Changes to a nanobody designed against Povalibacter PilF

The target is the Tfp pilus assembly protein PilF from Povalibacter, possibly a single domain of it: MLLLSALALLASCSSSPNRERVQLMQLARQADLNYQSGKFDVARQQYERLVAANPRFVPGHLRLGALAYRKGDVSSARERFEIATRLDPRNEQAKYNLAMLHLNEASRLLNDYAKLTAKATHRQDVLVLLSHLKEFGEK

The starting nanobody, numbered sequentially rather than by an antibody scheme: EVQLVESGGGLVQAGGSLRLSCAASGSISIFNVMGWYRQAPGKQRVVVASISSSGRTDYSNSVKGRFTISRDNAKNTVYLQMNSLKPEDTAVYYCWLREGFGLQYWGQGTQVTVSS

All structures and effects on binding here were computed, and none was tested experimentally.

1. With Phe31His + Ser53Gln + Leu103Gln + Gln104Val in place, predicted binding was weaker than for the parent, the best design so far. In that starting design, CDR1's Phe31 lay against a largely nonpolar target patch including Met100 and Leu133, Ser53 hydrogen-bonded to the target's Glu138, and CDR3's Leu103 rested on its Tyr35, Phe40 and Arg70. Making two hydrophobic contacts polar may have hurt, but the variant had no reliable pose to check.

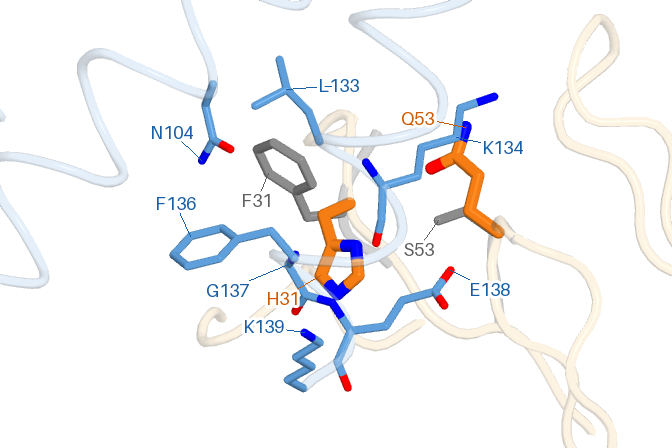
Phe31His and Ser53Gln overlaid on the parent's pose near target Asn104, Leu133, Lys134 and Glu138, with old side chains gray, new ones orange and target residues blue. These views use one predicted model apiece and draw its polar contacts as dashes; some don't hold up in repeat predictions, and the text doesn't count them.

2. Next to the parent, the Ser54His + Tyr105Trp variant was predicted to bind worse. Ser54 in CDR2 had hydrogen-bonded to the target's Glu138 through both backbone and hydroxyl, while Tyr105 in CDR3 leaned on the target's Arg70. Both replacements were bulkier, but their placement was too uncertain to blame either.

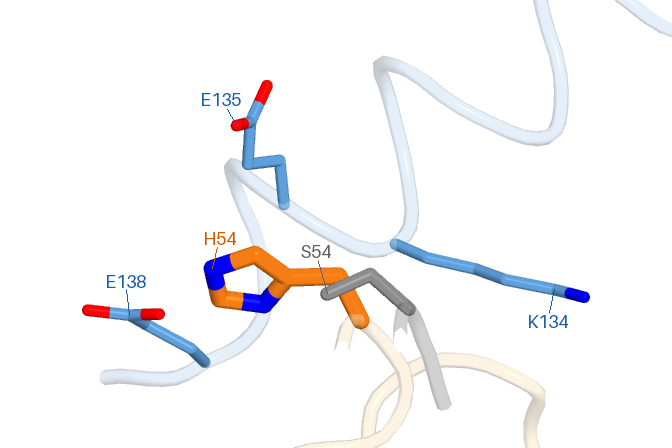
Ser54His beside target Lys134, Glu135 and Glu138.

3. With Ser52Val + Ser53Trp + Ser54Gln + Arg56Tyr, the model suggested less avid binding. All three CDR2 serines had hydrogen-bonded to the target's Glu138, which Arg56 only grazed. Small hydroxyls suit an exposed carboxylate, and replacing them all with larger groups plausibly disrupted that arrangement, though no dependable complex emerged.

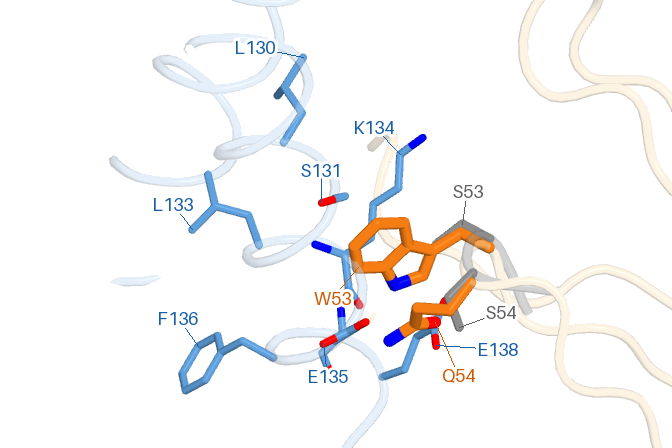
Ser53Trp and Ser54Gln overlaid on the parent's pose near target Lys134, Glu135 and Glu138.

4. Given Ser52Ile + Phe101Tyr, the model expected diminished binding. CDR3's Phe101 had sat in a target pocket lined by Ala66, Tyr69, Phe81, Asn97, Met100 and Leu101, with its backbone hydrogen-bonded to Tyr35. An added hydroxyl might fit poorly there, but Ile52 also lacked the hydroxyl that had bonded to the target's Glu138. The binding mode was unresolved, leaving both explanations open.

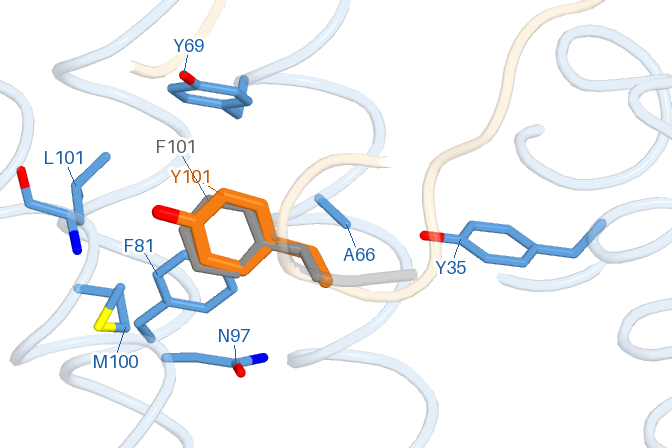
Phe101Tyr among target Tyr35, Ala66, Tyr69, Phe81, Met100 and Leu101.

5. The predicted effect of Ser53Ala + Ser54Lys on binding was roughly neutral, and the parent was kept. Both positions gave up their hydrogen bonds to the target's Glu138. Instead, Ala53 touched the target's Lys134, which Phe31 no longer did, and Lys54 hydrogen-bonded to its Ser131 and lay along its Glu135. The two serines were apparently replaceable when other contacts compensated.

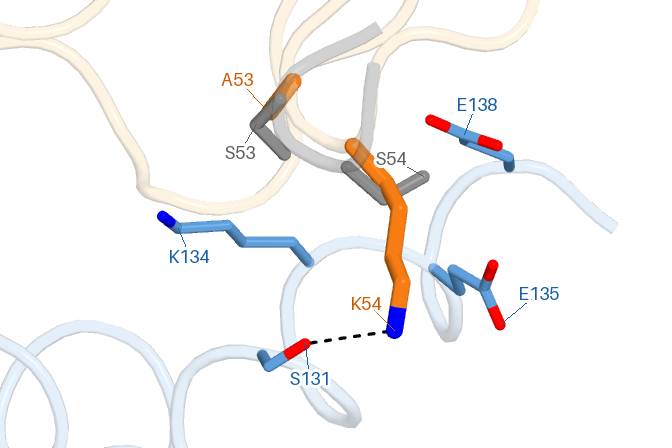
Ser53Ala and Ser54Lys near target Ser131, Lys134, Glu135 and Glu138.

6. The binder with Ile30Thr + Gly102Arg underperformed the parent in the predictions. CDR1's Ile30 had packed against the target's Ser107 and Lys134, and CDR3's Gly102 had just brushed its Tyr35. Threonine offered less nonpolar surface, and arginine added bulk and charge right beside Phe101. Either could have mattered, as the model could not place this variant with confidence.

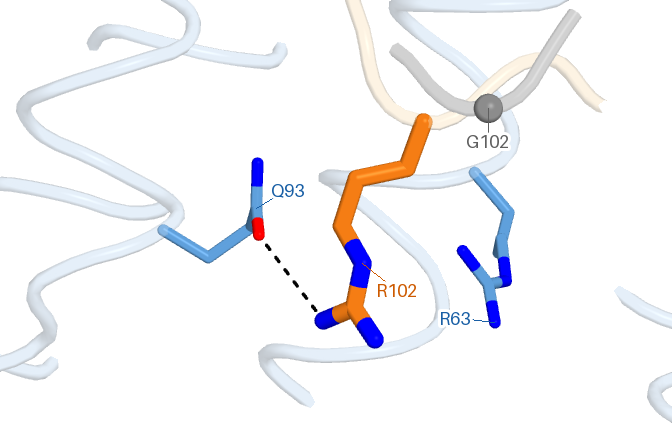
Gly102Arg with target Arg63 and Gln93.

7. With Ser52His + Ser54Gly in place, predicted binding was stronger, and this variant became the parent. His52 still lay against the target's Glu138 but now hydrogen-bonded to its backbone. Gly54 kept a backbone bond to that glutamate, while Ser53 lost its bonds to it. Farther away, the backbone of Phe101 gained a hydrogen bond to the target's Arg63. A polar ring paired with a flexible glycine may have seated CDR2 better.

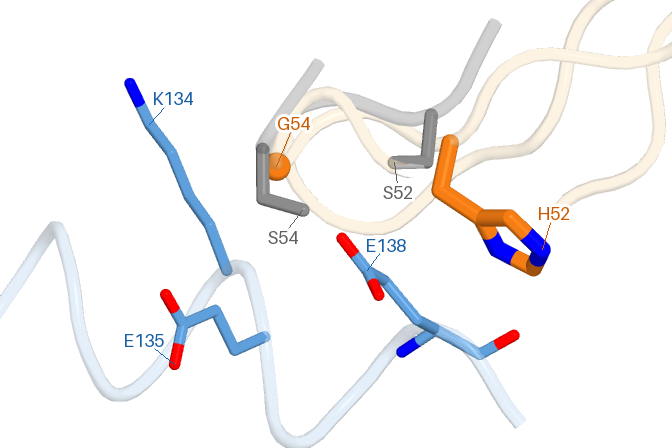
Ser52His and Ser54Gly beside target Lys134, Glu135 and Glu138.

8. Next to the new parent, the Ile30Gln + Tyr105Val variant was predicted to bind far worse. Ile30 had covered the target's Ser107 and Lys134, and Tyr105 its Phe40 and Arg70. Making the first polar and shortening the second probably weakened packing in two separate places, although there was no trustworthy pose to confirm it.

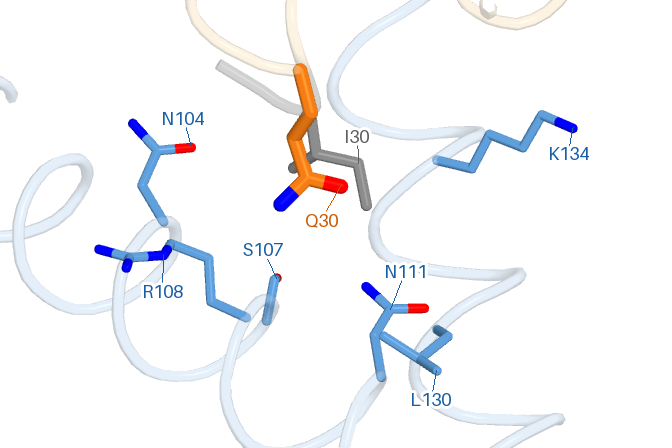
Ile30Gln near target Asn104, Ser107, Arg108 and Lys134.

9. With Ser29Asp + His52Ser + Arg98Lys + Leu103Phe, the model suggested much less avid binding. Ser29 in CDR1 had hydrogen-bonded to the target's Asn104, and Arg98 in CDR3 had hardly reached its Glu138. The variant undid the recently adopted histidine and put a rigid ring where Leu103 had fitted against the target's Tyr35, Phe40 and Arg70. With no settled pose, the four effects could not be separated.

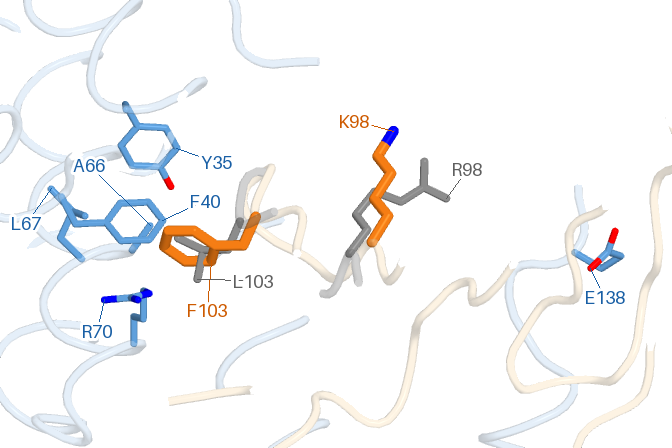
Leu103Phe and Arg98Lys with target Tyr35, Phe40, Arg70 and Glu138.

10. Given Phe31Ala + Gly100Ser, the model expected greatly improved binding, and both changes were carried forward. Phe31 had contacted the target's Met100, Leu103, Asn104 and Leu133, whereas Ala31 touched only its Phe136. In CDR3, Ser100 hydrogen-bonded to the target's Asn104, where glycine had made no lasting contact.

Elsewhere, Ile30 reached the target's Leu133, His52 bonded to its Phe136 backbone, and Arg56 traded a salt bridge with its Glu138 for a backbone hydrogen bond. Phe101 lost its bond to the target's Arg63. Removing the ring may have let the loops settle closer, though the new serine could equally account for the gain.

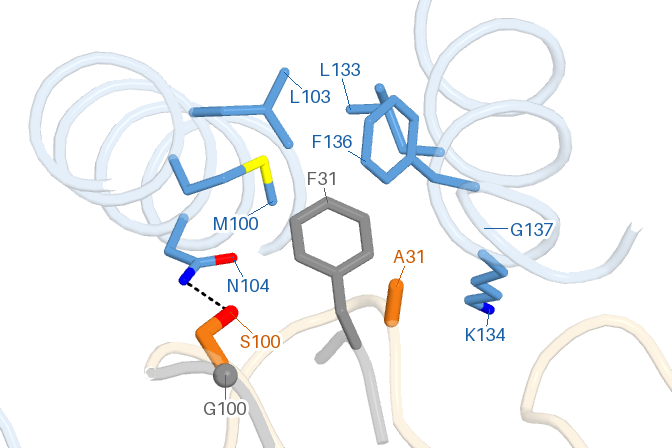
Phe31Ala and Gly100Ser near target Met100, Asn104, Leu133 and Phe136.

11. The predicted effect of Ser29Tyr + Leu103Ser on binding was strongly negative. Ser29 by now only skimmed the target's Tyr69 and Asn104, while the binder's Leu103 packed against target Tyr35, Phe40, Tyr69 and Arg70. No convincing complex was obtained. Serine would cover little of that aromatic surface, though crowding by the new tyrosine was also possible.

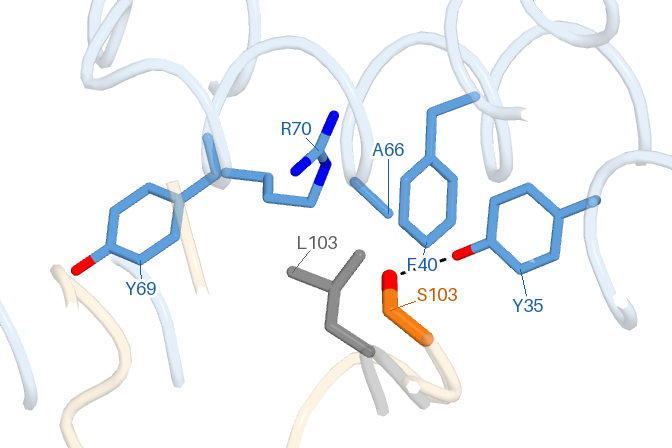
Leu103Ser facing target Tyr35, Phe40, Tyr69 and Arg70.

12. The binder with Ser29Asp + Val33Ile + Arg98Lys + Glu99Gly outbound the parent in the predictions and replaced it. Asp29 turned a glancing contact into hydrogen bonds with the target's Tyr69 and Asn104 and a salt bridge with its Arg108. The other three new residues made no persistent target contact. Ser27 also reached the target's Arg108, Gln104 bonded to its Gln36 backbone, and Leu103 shifted from its Tyr35 and Tyr69 toward Ala66.

Asp29 offered the likeliest explanation, but it was not tested alone. Both it and Lys98 had appeared in variant 9, so any benefit seemed to depend on the accompanying residues.

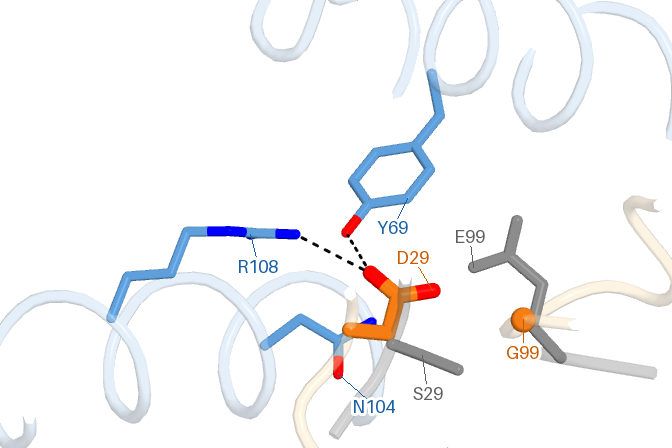
Ser29Asp and Glu99Gly near target Tyr69, Asn104 and Arg108.

13. With Asp29Asn + Gly54Ala + Ser100Asn + Gly102Asp in place, predicted binding was far weaker than for the parent. Neutral Asn29 lost the aspartate's hydrogen bonds and salt bridge. Ala54 touched the target's Glu135 but lacked the backbone-to-backbone bond that Gly54 now made with its Lys134. Asn100 kept the bond to the target's Asn104, and Asp102 gained a hydrogen bond to its Gln36 and a salt bridge with its Arg63. Those additions apparently could not offset the losses.

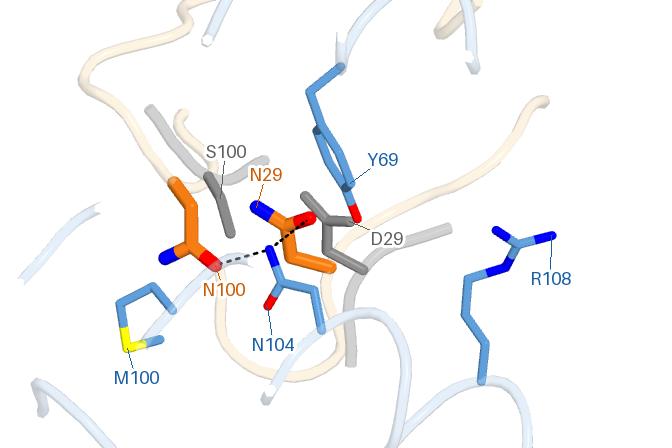
Asp29Asn and Ser100Asn near target Tyr69, Met100, Asn104 and Arg108.

14. Next to the parent, the Ile30Tyr + Arg56Asn variant was predicted to bind worse. Tyr30 kept the isoleucine's contacts with target Ser107, Leu133 and Lys134 and added Leu130. Asn56 gained a side-chain hydrogen bond to the target's Glu138 but no longer reached its Lys139. Ser27, Ala31 and Ser53 lost packing against target Arg108, Phe136 and Lys134, respectively, so the local gains may have come at their neighbors' expense.

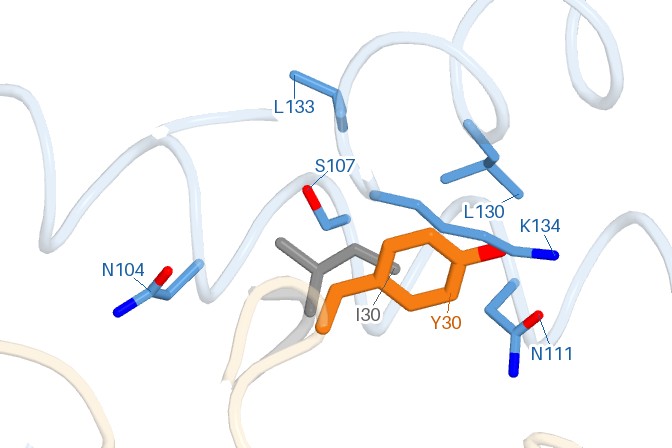
Ile30Tyr among target Ser107, Leu130, Leu133 and Lys134.

15. With Ile30Glu + Gly54Lys, the model suggested less avid binding. Glu30 left the target's Ser107 but formed a salt bridge with its Lys134 and a hydrogen bond to its Asn111. Meanwhile, Asp29 lost its salt bridge to the target's Arg108. Lys54 lay on the target's Glu135 without glycine's backbone bond to Lys134. Lysine had been tolerated here in variant 5, but that parent had no such bond to lose.

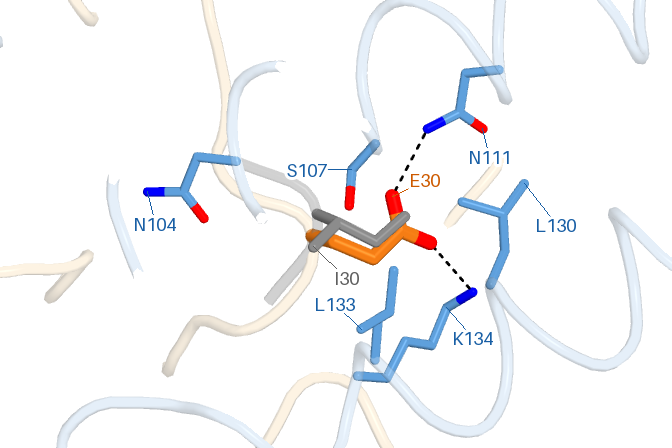
Ile30Glu near target Ser107, Asn111, Leu133 and Lys134.

16. Given Asp29Lys + Tyr105Glu, the model expected sharply diminished binding. Lys29 merely rested on the target's Asn104, losing the aspartate's hydrogen bonds and bringing a like charge toward the target's Arg108. Glu105 kept the tyrosine's contact with the target's Arg70, adding a salt bridge there and packing on its Phe40, while Gln104 lost its bond to the target's Gln36. The charge reversal at 29 was the more plausible cause.

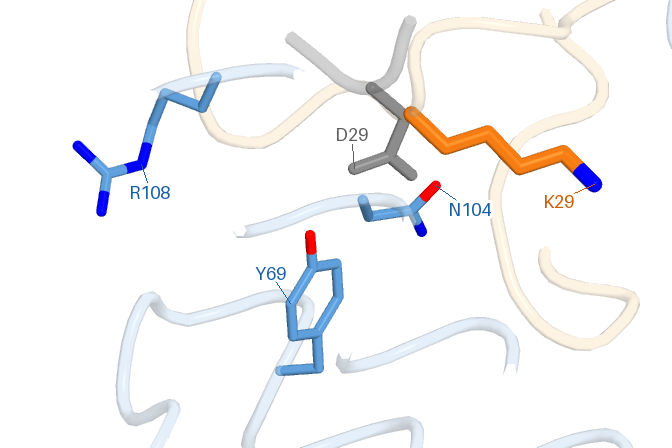
Asp29Lys near target Tyr69, Asn104 and Arg108.

The best design overall was variant 12, with a confidently modeled interface and far better predicted binding than the start: EVQLVESGGGLVQAGGSLRLSCAASGSIDIANIMGWYRQAPGKQRVVVASIHSGGRTDYSNSVKGRFTISRDNAKNTVYLQMNSLKPEDTAVYYCWLKGSFGLQYWGQGTQVTVSS

It carried Ser29Asp + Phe31Ala + Val33Ile + Ser52His + Ser54Gly + Arg98Lys + Glu99Gly + Gly100Ser.

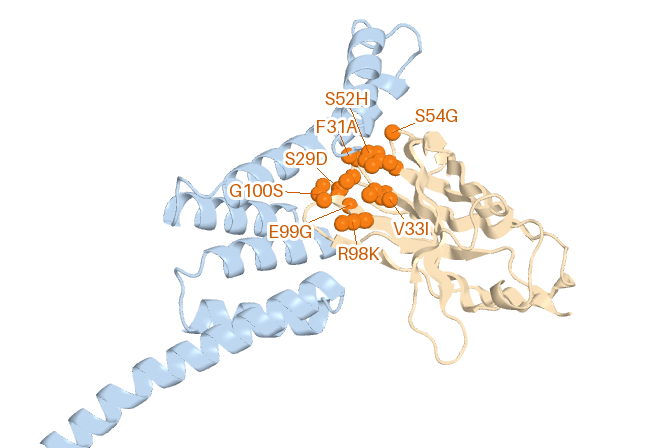
The whole final complex, with the target pale blue, the binder pale orange and side chains that differ from the start as orange spheres.

For this target, the predictions favored a hydrophobic CDR3 core: Phe101 in the pocket around target Tyr69, Phe81 and Met100, Leu103 against target Phe40, Ala66 and Arg70, and Tyr105 on that same arginine. In CDR1, they favored an aspartate at 29 facing target Tyr69, Asn104 and Arg108, a nonpolar isoleucine at 30, and a small alanine at 31 paired with Ser100, which also bonded to the target's Asn104. In CDR2, they favored His52, Ser53 and Gly54 hydrogen-bonding to the target's backbone at Lys134 and Phe136, with Arg56 lying along its Glu138 and Lys139.

The predictions argued against removing or reversing the charge on Asp29, replacing Ile30, Phe101, Leu103 or Tyr105 with the residues tried, and adding a side chain at 54 once its backbone bond had formed. New salt bridges elsewhere did not rescue variants that lost these features. Every change was made alongside others, so each single-position preference remains an inference.